Client: One glutamate on a target strand meets three antibody side chains at once: an arginine, a threonine and a phenylalanine. The target is a bacterial DUF1902 domain-containing protein, and the binder is an antibody Fv.

The target sequence is: MEYVVTIAWDGEANVWTASSDDVKGLVLEAGSIDALMERVRHAVPELLTLNKQNTDDRTVLHFYIEKSERMYA

The starting design is: VH: EVQLVQSGAEVKKPGASVKVSCKASGYSLLEGRIHWVRQAPGQGLEWIGGIFPLLDFTFYRRKFQGRVTMTADTSTSTVYMELSSLRSEDTAVYYCARALVEELRYFDYWGQGTLVTVSS VL: DVQVTQSPSSLSASVGDRVTITCRSSQSHSQSTGKVTISWYLHKPGKAPQLLIYEVSKRASGVPDRFSGSGSGTDFTLTISSLQPEDFATYYCQQSKLTRFTFGQGTKVEIK

Predicted starting complex, target first:
């Protein structure tokens, strides 16, 4: 199973955010990408169990990291 | 039936702390999040923050960062919000509200409210 | 902080009137990096707030058909097609974005 996790910068809150359409209820934040990815790794098994979603030793998390900045402001 | 029952009214002096409880019944505390919202006299609703007990993870509005702490006790199905360094402008009715893990973007059940009065 | 502004701040109306309340967000719902949405709540003195509309236009369970929501981008509306005596209350829109929530300042609907 492969689950996509999107990491994006929230300029309003000045934090990195994690969310996923594949893992229901995954909405987390942290001050750094490394801290956020660690939180996601611990959270995903708990959420998959709560949601009765498939998890096994071949489960893969695909992290997609996105940051947009205005070029001319 | 889902129910959120809050602790009773509190009167505090400036500089003190208050801890308000919110006991959930009719669902598992692990199935959702508990958020806190307040309303000062003559003002609108103001979101304070929330806690996701399953992950022991908290989200605080920047305004309250450093003064608010939220905790959960899953064995008693109770969430707590503690607000420190109280000021007169913290006088408000404080509500707890639920968001399910699948429906994170709105609050479907609310507690009855707890009046916190801060006066000298 | 994201601001959410309601208009009007108050209004007077009679039973049977059509009432429209608007909600404007300082941040567009068309941004690609996070899902944002709008919900509407009813609040009466001495009672807890009550969810009316979620995800812009979906009525919560038990909410009468006279309540409807619409909108896109930065502008959203709550419409009460025929105001009833129990509808005199303060109405709040709420924007949610991931971990963050912002309420509008409220619109008080009073009996004329």
């Amino acid at each position: 199973m492969e689950y996509v996790v999107t990491i994006a910068w929230d300029g309003e809150a000045n934090v990195w955010t994690a969310s996923s359409d594949d893992v229901k209820g995954l909405v987390l934040e942290a001050g750094s990408i490394d801290a956020l990815m660690e939180r996601v790794r611990h959270a995903v098994p708990e959420l998959l169990t709560l949601n009765k979603q498939n998890t096994d030793d071949r489960t893969v998390l695909h992290f997609y990291i996105e940051k947009s900045e205005r070029m001319y402001a | 039936e889902v129910q959120l029952v809050q602790s009773g009214a509190e009167v505090k002096k400036p500089g003190a702390s208050v801890k308000v409880s919110c006991k959930a019944s009719g669902y598992s505390l692990l199935e959702g999040r508990i958020h806190w919202v307040r309303q000062a006299p003559g003002q609108g609703l103001e979101w304070i923050g929330g806690i996701f007990p399953l992950l022991d993870f908290t989200f605080y509005r920047r305004k309250f960062q450093g003064r608010v702490t939220m905790t959960a006790d899953t064995s008693t199905s109770t969430v707590y919000m503690e607000l420190s360094s109280l000021r007169s402008e913290d006088t408000a009715v404080y509500y707890c509200a639920r968001a399910l893990v699948e429906e994170l973007r709105y609050f479907d059940y609310w507690g009855q409210g707890t009046l916190v009065t801060v006066s000298s | 902080d994201v601001q959410v502004t309601q208009s009007p701040s108050s209004l007077s109306a009679s039973v049977g009137d059509r009432v429209t309340i608007t909600c404007r967000s300082s941040q567009s719902h068309s941004q690609s990096t996070g899902k944002v949405t709008i919900s509407w709540y009813l609040h009466k003195p001495g009672k807890a707030p009550q969810l009316l509309i979620y995800e812009v236009s979906k009525r919560a369970s038990g909410v009468p058909d006279r309540f409807s929501g619409s909108g896109s981008g930065t502008d959203f509306t709550l419409t009460i097609s025929s105001l009833q005596p129990e509808d005199f209350a303060t109405y709040y829109c709420q924007q949610s974005k991931l971990t963050r929530f912002t309420f509008g300042q409220g619109t008080k609907v009073e009996i004329k």

Consultant: That is target Glu29. Its strand also carries Val27 and Leu28, and a nearby helical face presents Ala43, Glu46, Leu47 and Leu50. All structures and binding effects here are computed, not measured, and may be mistaken. Binder residues are marked HC for heavy chain or LC for light chain, and unmarked residues are the target's. Numbering runs sequentially along each chain.

Client: What does the first candidate, HC Leu54→Glu in CDR-H2, do?

Consultant: Predicted affinity falls, so the starting sequence remains the working design. The leucine lies against target Glu46 and Leu50, whereas the glutamate keeps only Leu50. Neighbouring contacts shift too, with HC Phe52 losing Leu47. Placing a negative charge beside Glu46 is a likely cause.

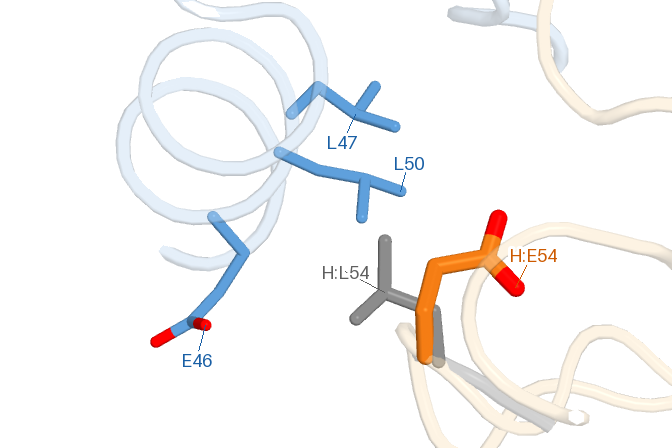
HC Leu54→Glu, with the old side chain gray, the new one orange, and target Glu46, Leu47 and Leu50 blue. In every panel, a dashed line is a polar contact in that particular model; the text follows the consensus of the predictions, so the two can differ.

Client: And LC Leu98→Gly, in CDR-L3?

Consultant: The modelled interaction is about as strong as before, and the leucine stays. Glycine gives up the packing against target Thr17 and only grazes Val27. New contacts, from LC Thr33 to Ala8 and LC Thr99 to Leu28, may offset that loss.

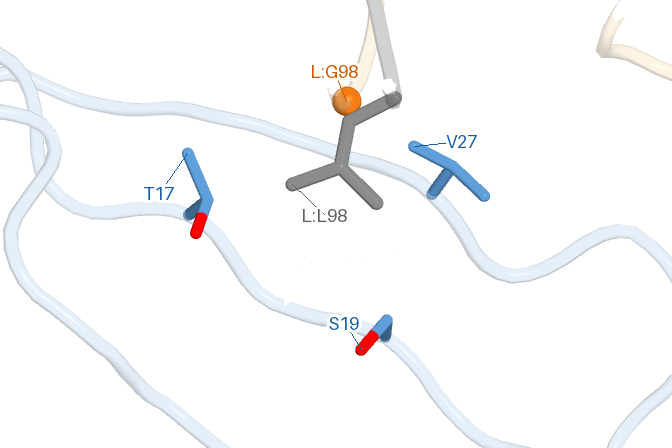
LC Leu98→Gly beside target Thr17, Ser19 and Val27.

Client: What about HC Glu102→Gln in CDR-H3 together with LC Thr33→Pro in CDR-L1?

Consultant: That candidate is a better predicted binder and becomes the working design. The glutamate hardly reaches target Lys24, while the glutamine rests against it and hydrogen-bonds to Asn51. The proline gives up threonine's contact with Glu66 and just brushes Ser19. An amide, able to both donate and accept hydrogen bonds, plausibly suits Asn51, but neither substitution can be credited alone.

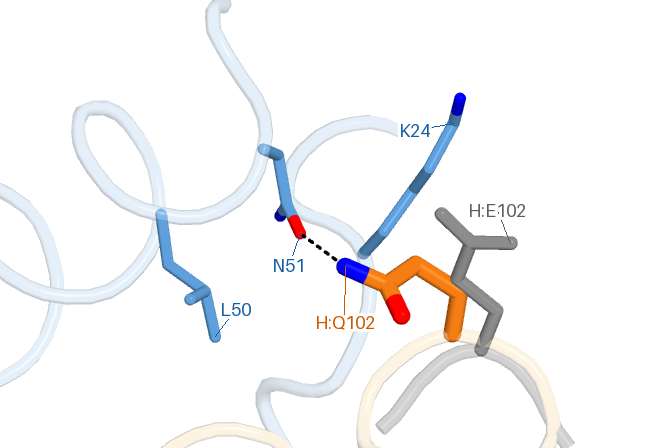
HC Glu102→Gln with target Lys24, Leu50 and Asn51.

Client: How do HC Val101→Tyr, in CDR-H3, and LC Leu98→His fare together?

Consultant: Predicted affinity holds level, so neither is kept. The valine touches target Leu50 and makes a backbone-to-backbone hydrogen bond with Gly25. Tyrosine loses that bond but spreads over Leu47, Leu50 and Asn51, bonding to Asn51 and the Leu50 backbone. Histidine retains leucine's partners and adds Leu28 and a bond to the Ala18 backbone. A busier interface need not be a better one.

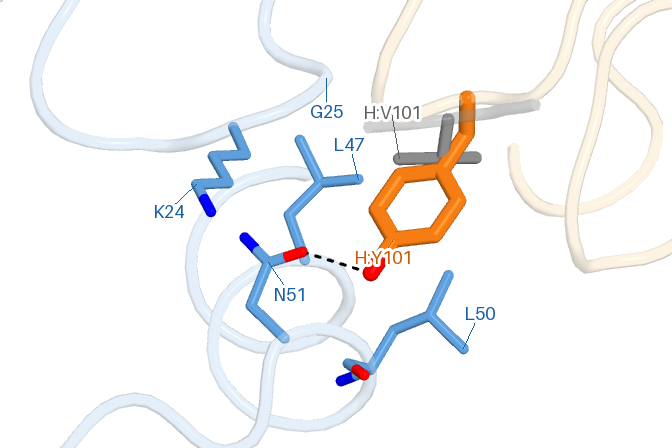
HC Val101→Tyr among target Gly25, Leu47, Leu50 and Asn51.

Client: What happens with HC Phe59→Leu in CDR-H2?

Consultant: Modelled binding is essentially unchanged, and phenylalanine stays. Leucine settles against target Glu29, which the ring only skims, and HC Leu55 picks up Leu47. A hydrocarbon contact with a charged residue may be worth little.

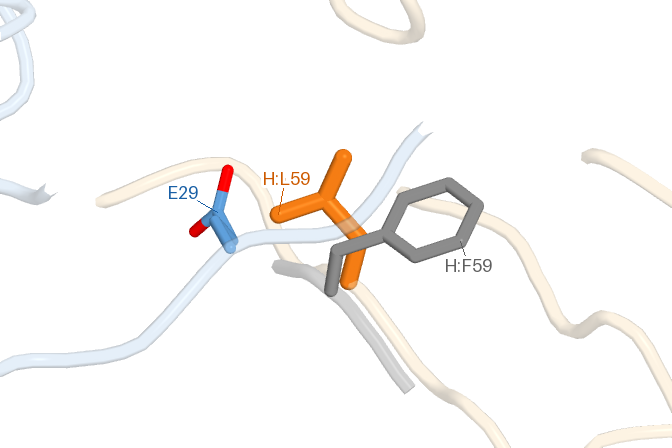
HC Phe59→Leu next to target Glu29.

Client: And HC Leu104→Gln in CDR-H3?

Consultant: It is a comparable predicted binder and is not adopted. Leucine covers target Gly25 and Val27, and glutamine reaches only Val27. HC Val101 also loses its bond to Gly25, and LC Leu98 slips off Val27. The contacts do not explain why these losses are tolerated.

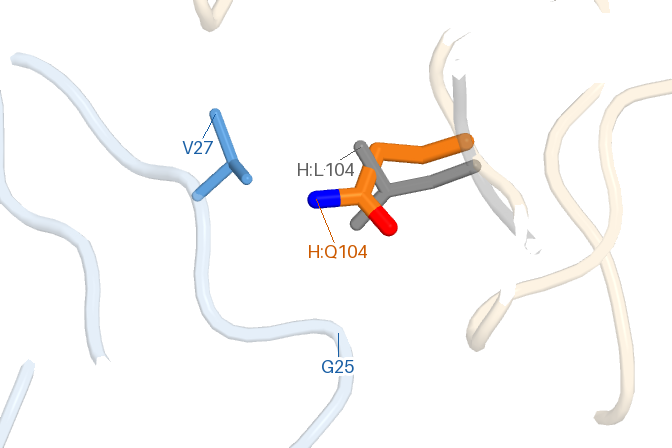
HC Leu104→Gln with target Gly25 and Val27.

Client: What does LC Leu98→Gly do in the present working design?

Consultant: Predicted affinity rises, and the glycine is carried forward. Once more the packing on target Thr17 and Val27 largely disappears, but now HC Arg33 gains a hydrogen bond to the Gly25 backbone. The earlier glycine candidate lacks HC Gln102 and LC Pro33, so the effect seems to depend on that background. Removing the side chain may let nearby loops settle differently.

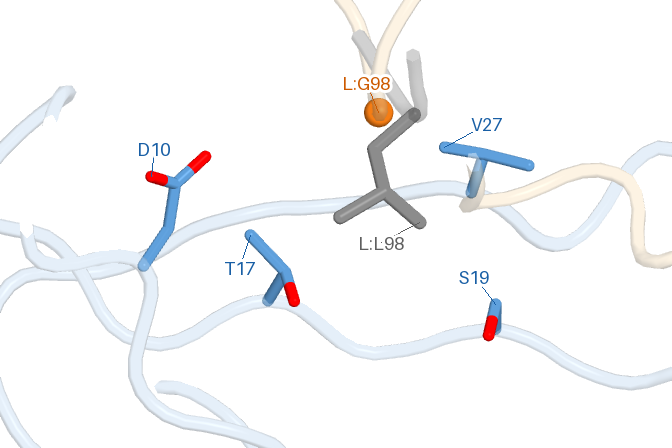
LC Leu98→Gly near target Asp10, Thr17, Ser19 and Val27.

Client: What about its neighbour, LC Thr99→Ala?

Consultant: The modelled interaction hardly changes in strength, and threonine stays. It lies against target Val27 and Leu28 and hydrogen-bonds to Glu29, while alanine has no hydroxyl and makes only glancing contacts. HC Arg62 loses a bond to the Glu12 backbone, but HC Phe59 moves onto Glu29, perhaps compensating.

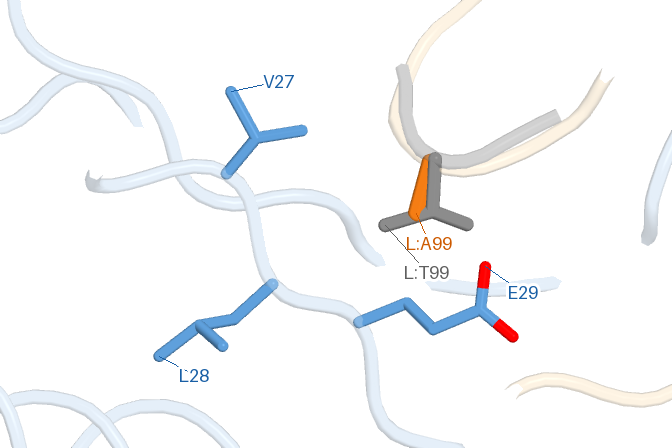
LC Thr99→Ala beside target Val27, Leu28 and Glu29.

Client: How does HC Arg33→Tyr, in CDR-H1, turn out?

Consultant: The modelled interaction gets weaker, so arginine is retained. It hydrogen-bonds to the backbone of both target Gly25 and Val27, and tyrosine keeps only the Gly25 bond. Arginine's branched tip carries several donors, and probably spans this stretch of backbone as a single hydroxyl cannot.

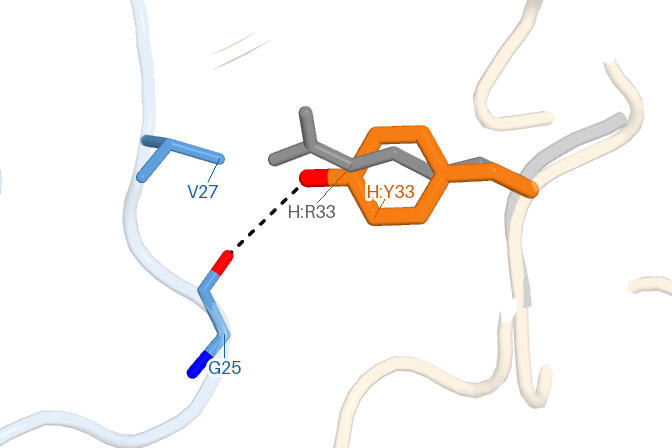
HC Arg33→Tyr facing target Gly25 and Val27.

Client: And HC Phe57→Tyr in CDR-H2?

Consultant: Predicted affinity stays about the same, and the working design keeps phenylalanine. Both rings sit against target Leu28 and Arg39. Tyrosine trades packing on Glu29 for a hydrogen bond to its backbone, while HC Arg62 loses its bond to Glu12. The shared ring seems to matter more than the hydroxyl.

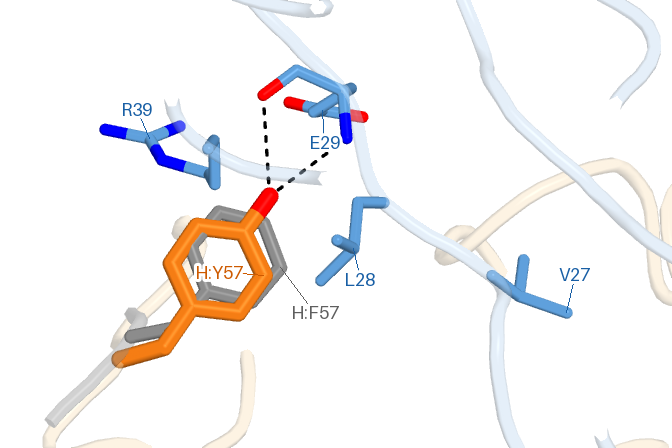
HC Phe57→Tyr with target Leu28, Glu29 and Arg39.

Client: What comes of HC Arg33→Ser?

Consultant: It is a poorer predicted binder and is set aside. Serine makes no lasting contact with the target, so the bonds to Gly25 and Val27 both vanish. It is presumably too short to reach that backbone.

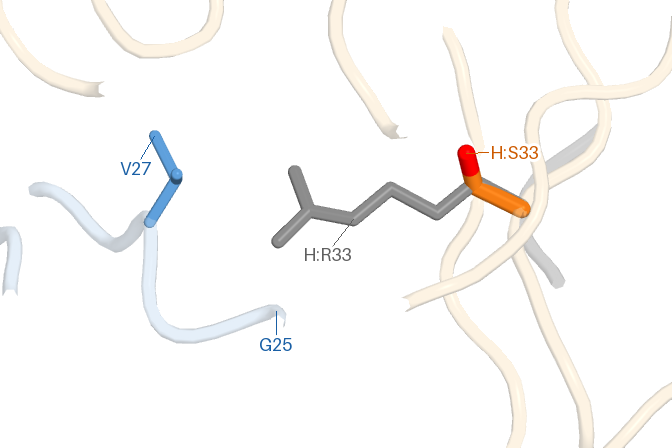
HC Arg33→Ser with target Gly25 and Val27.

Client: What about HC Leu55→Val in CDR-H2?

Consultant: The modelled interaction gets stronger, and valine joins the working design. It touches the same helical residues as leucine, target Ala43 and Glu46, while adjacent HC Leu54 gains Leu47. The shorter side chain may let the loop fit more snugly against the helix, bringing those two leucines together.

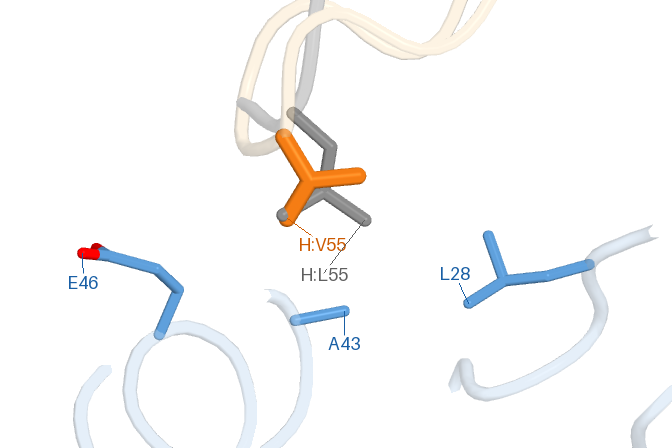
HC Leu55→Val near target Leu28, Ala43 and Glu46.

Client: And HC Phe52→Tyr, in CDR-H2, combined with HC Val101→Asn?

Consultant: Predicted affinity falls sharply, and both are discarded. Phenylalanine rests on target Leu47, whereas tyrosine leaves it and only skims Val27 and Leu28. HC Val55 also loses Glu46. Asparagine preserves valine's Gly25 bond and Leu50 contact. Both substitutions put polar groups near the helix's leucines, which may be costly, but their effects cannot be separated.

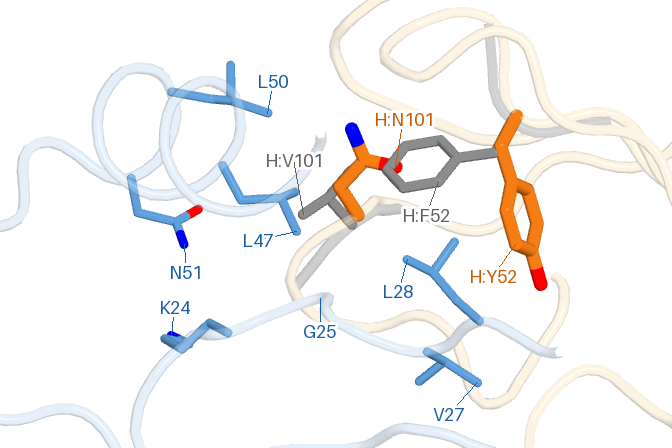
HC Phe52→Tyr and HC Val101→Asn among target Gly25, Val27, Leu28, Leu47 and Leu50.

Client: How does HC Glu31→Asp in CDR-H1 fare?

Consultant: Predicted binding is much the same, so glutamate stays. Either acid only brushes target Leu50, and shortening the side chain alters neither charge nor contacts.

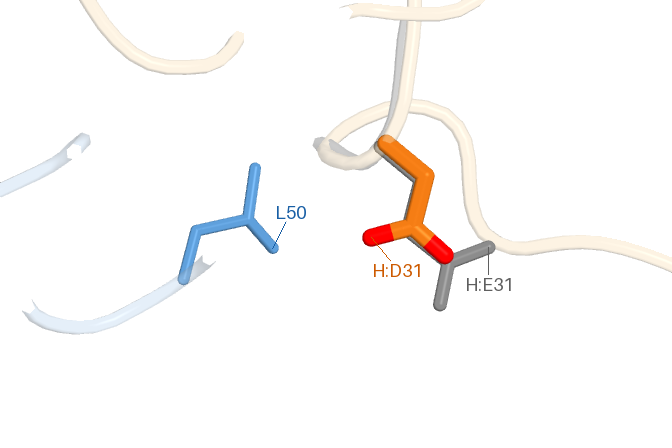
HC Glu31→Asp near target Leu50.

Client: And LC Lys58→Asn in CDR-L2?

Consultant: Predicted affinity is steady, and lysine remains. Neither residue holds a contact with the target, so the charge is probably too distant to matter.

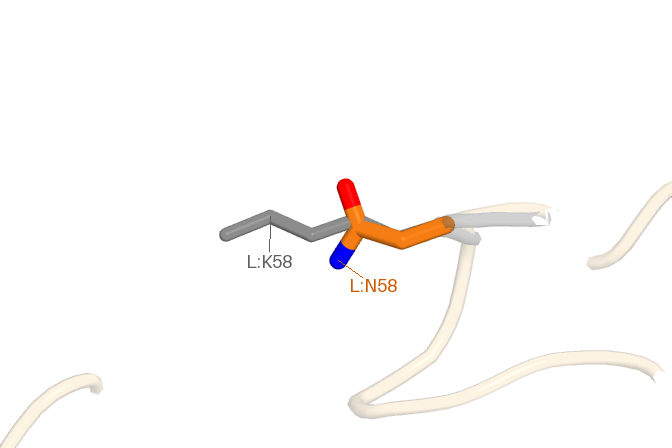
LC Lys58→Asn, with no target residue near enough to show.

Client: What happens when HC Arg33→Met is paired with LC Gly98→Ile?

Consultant: The pair makes a poorer predicted binder and is dropped. Methionine leans on target Val27 but cannot supply arginine's hydrogen bonds. Isoleucine fills the space by Thr17, Ser19 and Val27, while contacts elsewhere, including LC Thr99 with Val27, disappear. The result fits the earlier arginine replacements, though the added bulk could also contribute.

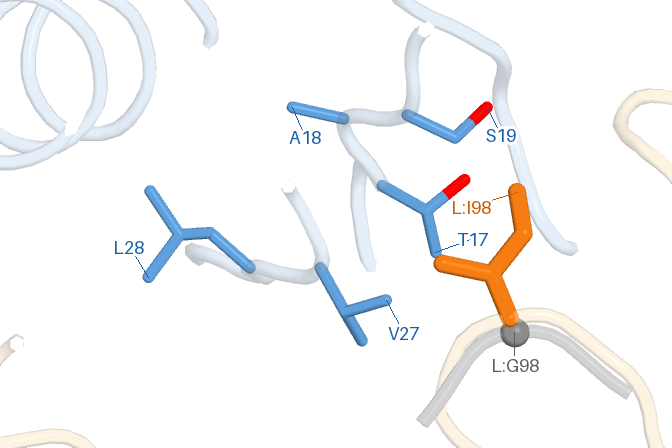
LC Gly98→Ile beside target Thr17, Ser19 and Val27.

Client: What about HC Phe57→Asn with LC Arg100→Ile, in CDR-L3?

Consultant: The modelled interaction gets much weaker, so neither is kept. Asparagine holds on to target Leu28 but loses the ring's contacts with Glu29 and Arg39. Isoleucine forfeits arginine's salt bridge to Glu29 and scarcely reaches its other partner, Ala13. HC Arg62 loses its bond to the Ala13 backbone as well. Stripping both cover and countercharge from Glu29 is a plausible cause, though each substitution's share is unknown.

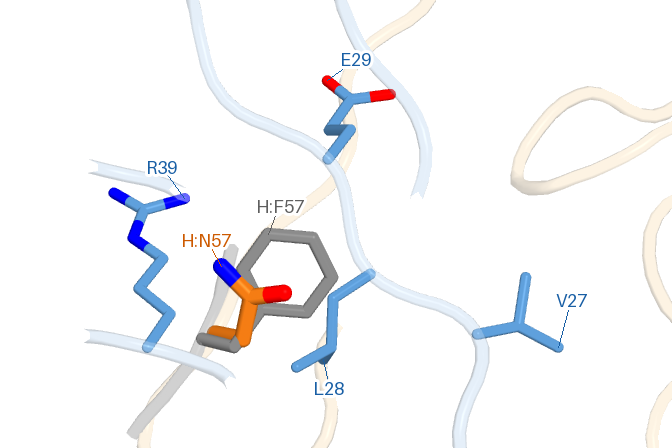
HC Phe57→Asn with target Leu28, Glu29 and Arg39.

Client: And HC Ser28→Asn in CDR-H1?

Consultant: It is an equivalent predicted binder, and serine stays. Neither side chain engages the target in a sustained way, which probably explains the indifference.

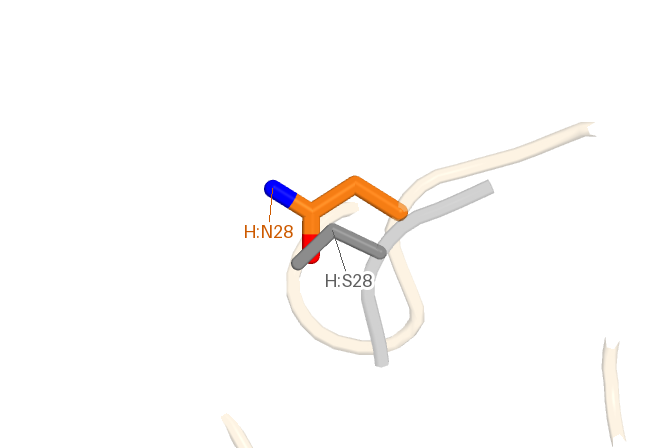
HC Ser28→Asn, with no target residue within drawing range.

Client: Which design comes out best overall?

Consultant: The working design carrying HC Leu55→Val, HC Glu102→Gln, LC Thr33→Pro and LC Leu98→Gly. It is a far better predicted binder than the start, and its interface is modelled with confidence.

Its sequence is: VH: EVQLVQSGAEVKKPGASVKVSCKASGYSLLEGRIHWVRQAPGQGLEWIGGIFPLVDFTFYRRKFQGRVTMTADTSTSTVYMELSSLRSEDTAVYYCARALVQELRYFDYWGQGTLVTVSS VL: DVQVTQSPSSLSASVGDRVTITCRSSQSHSQSPGKVTISWYLHKPGKAPQLLIYEVSKRASGVPDRFSGSGSGTDFTLTISSLQPEDFATYYCQQSKGTRFTFGQGTKVEIK

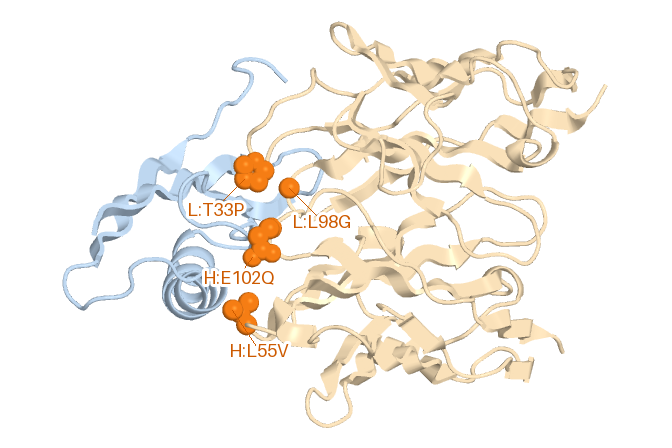
The whole final complex, with the target pale blue, the binder pale orange and the side chains that differ from the start as orange spheres.

Client: So what does this target want from a binder?

Consultant: The predictions favor arginine at HC 33, bonding to the backbone of target Gly25 and Val27. Around Glu29, they favor an aromatic ring at HC 57 and a salt-bridging arginine at LC 100, though those two are only removed together. Against the helix, they favor nonpolar side chains: HC Phe52, HC Leu54, a compact HC Val55 and HC Val101.

HC Gln102, bonding to Asn51, is favored jointly with LC Pro33, and in that background so is glycine at LC 98. LC Lys97 supplies a salt bridge to Asp10, but its worth is untested.

The predictions argue against replacing HC Arg33, putting an acid at HC 54 beside Glu46, making HC 52 and HC 101 more polar together, or taking both ring and positive charge away from Glu29. Substitutions at the fringe offer little, and extra contacts alone do not reliably raise predicted affinity.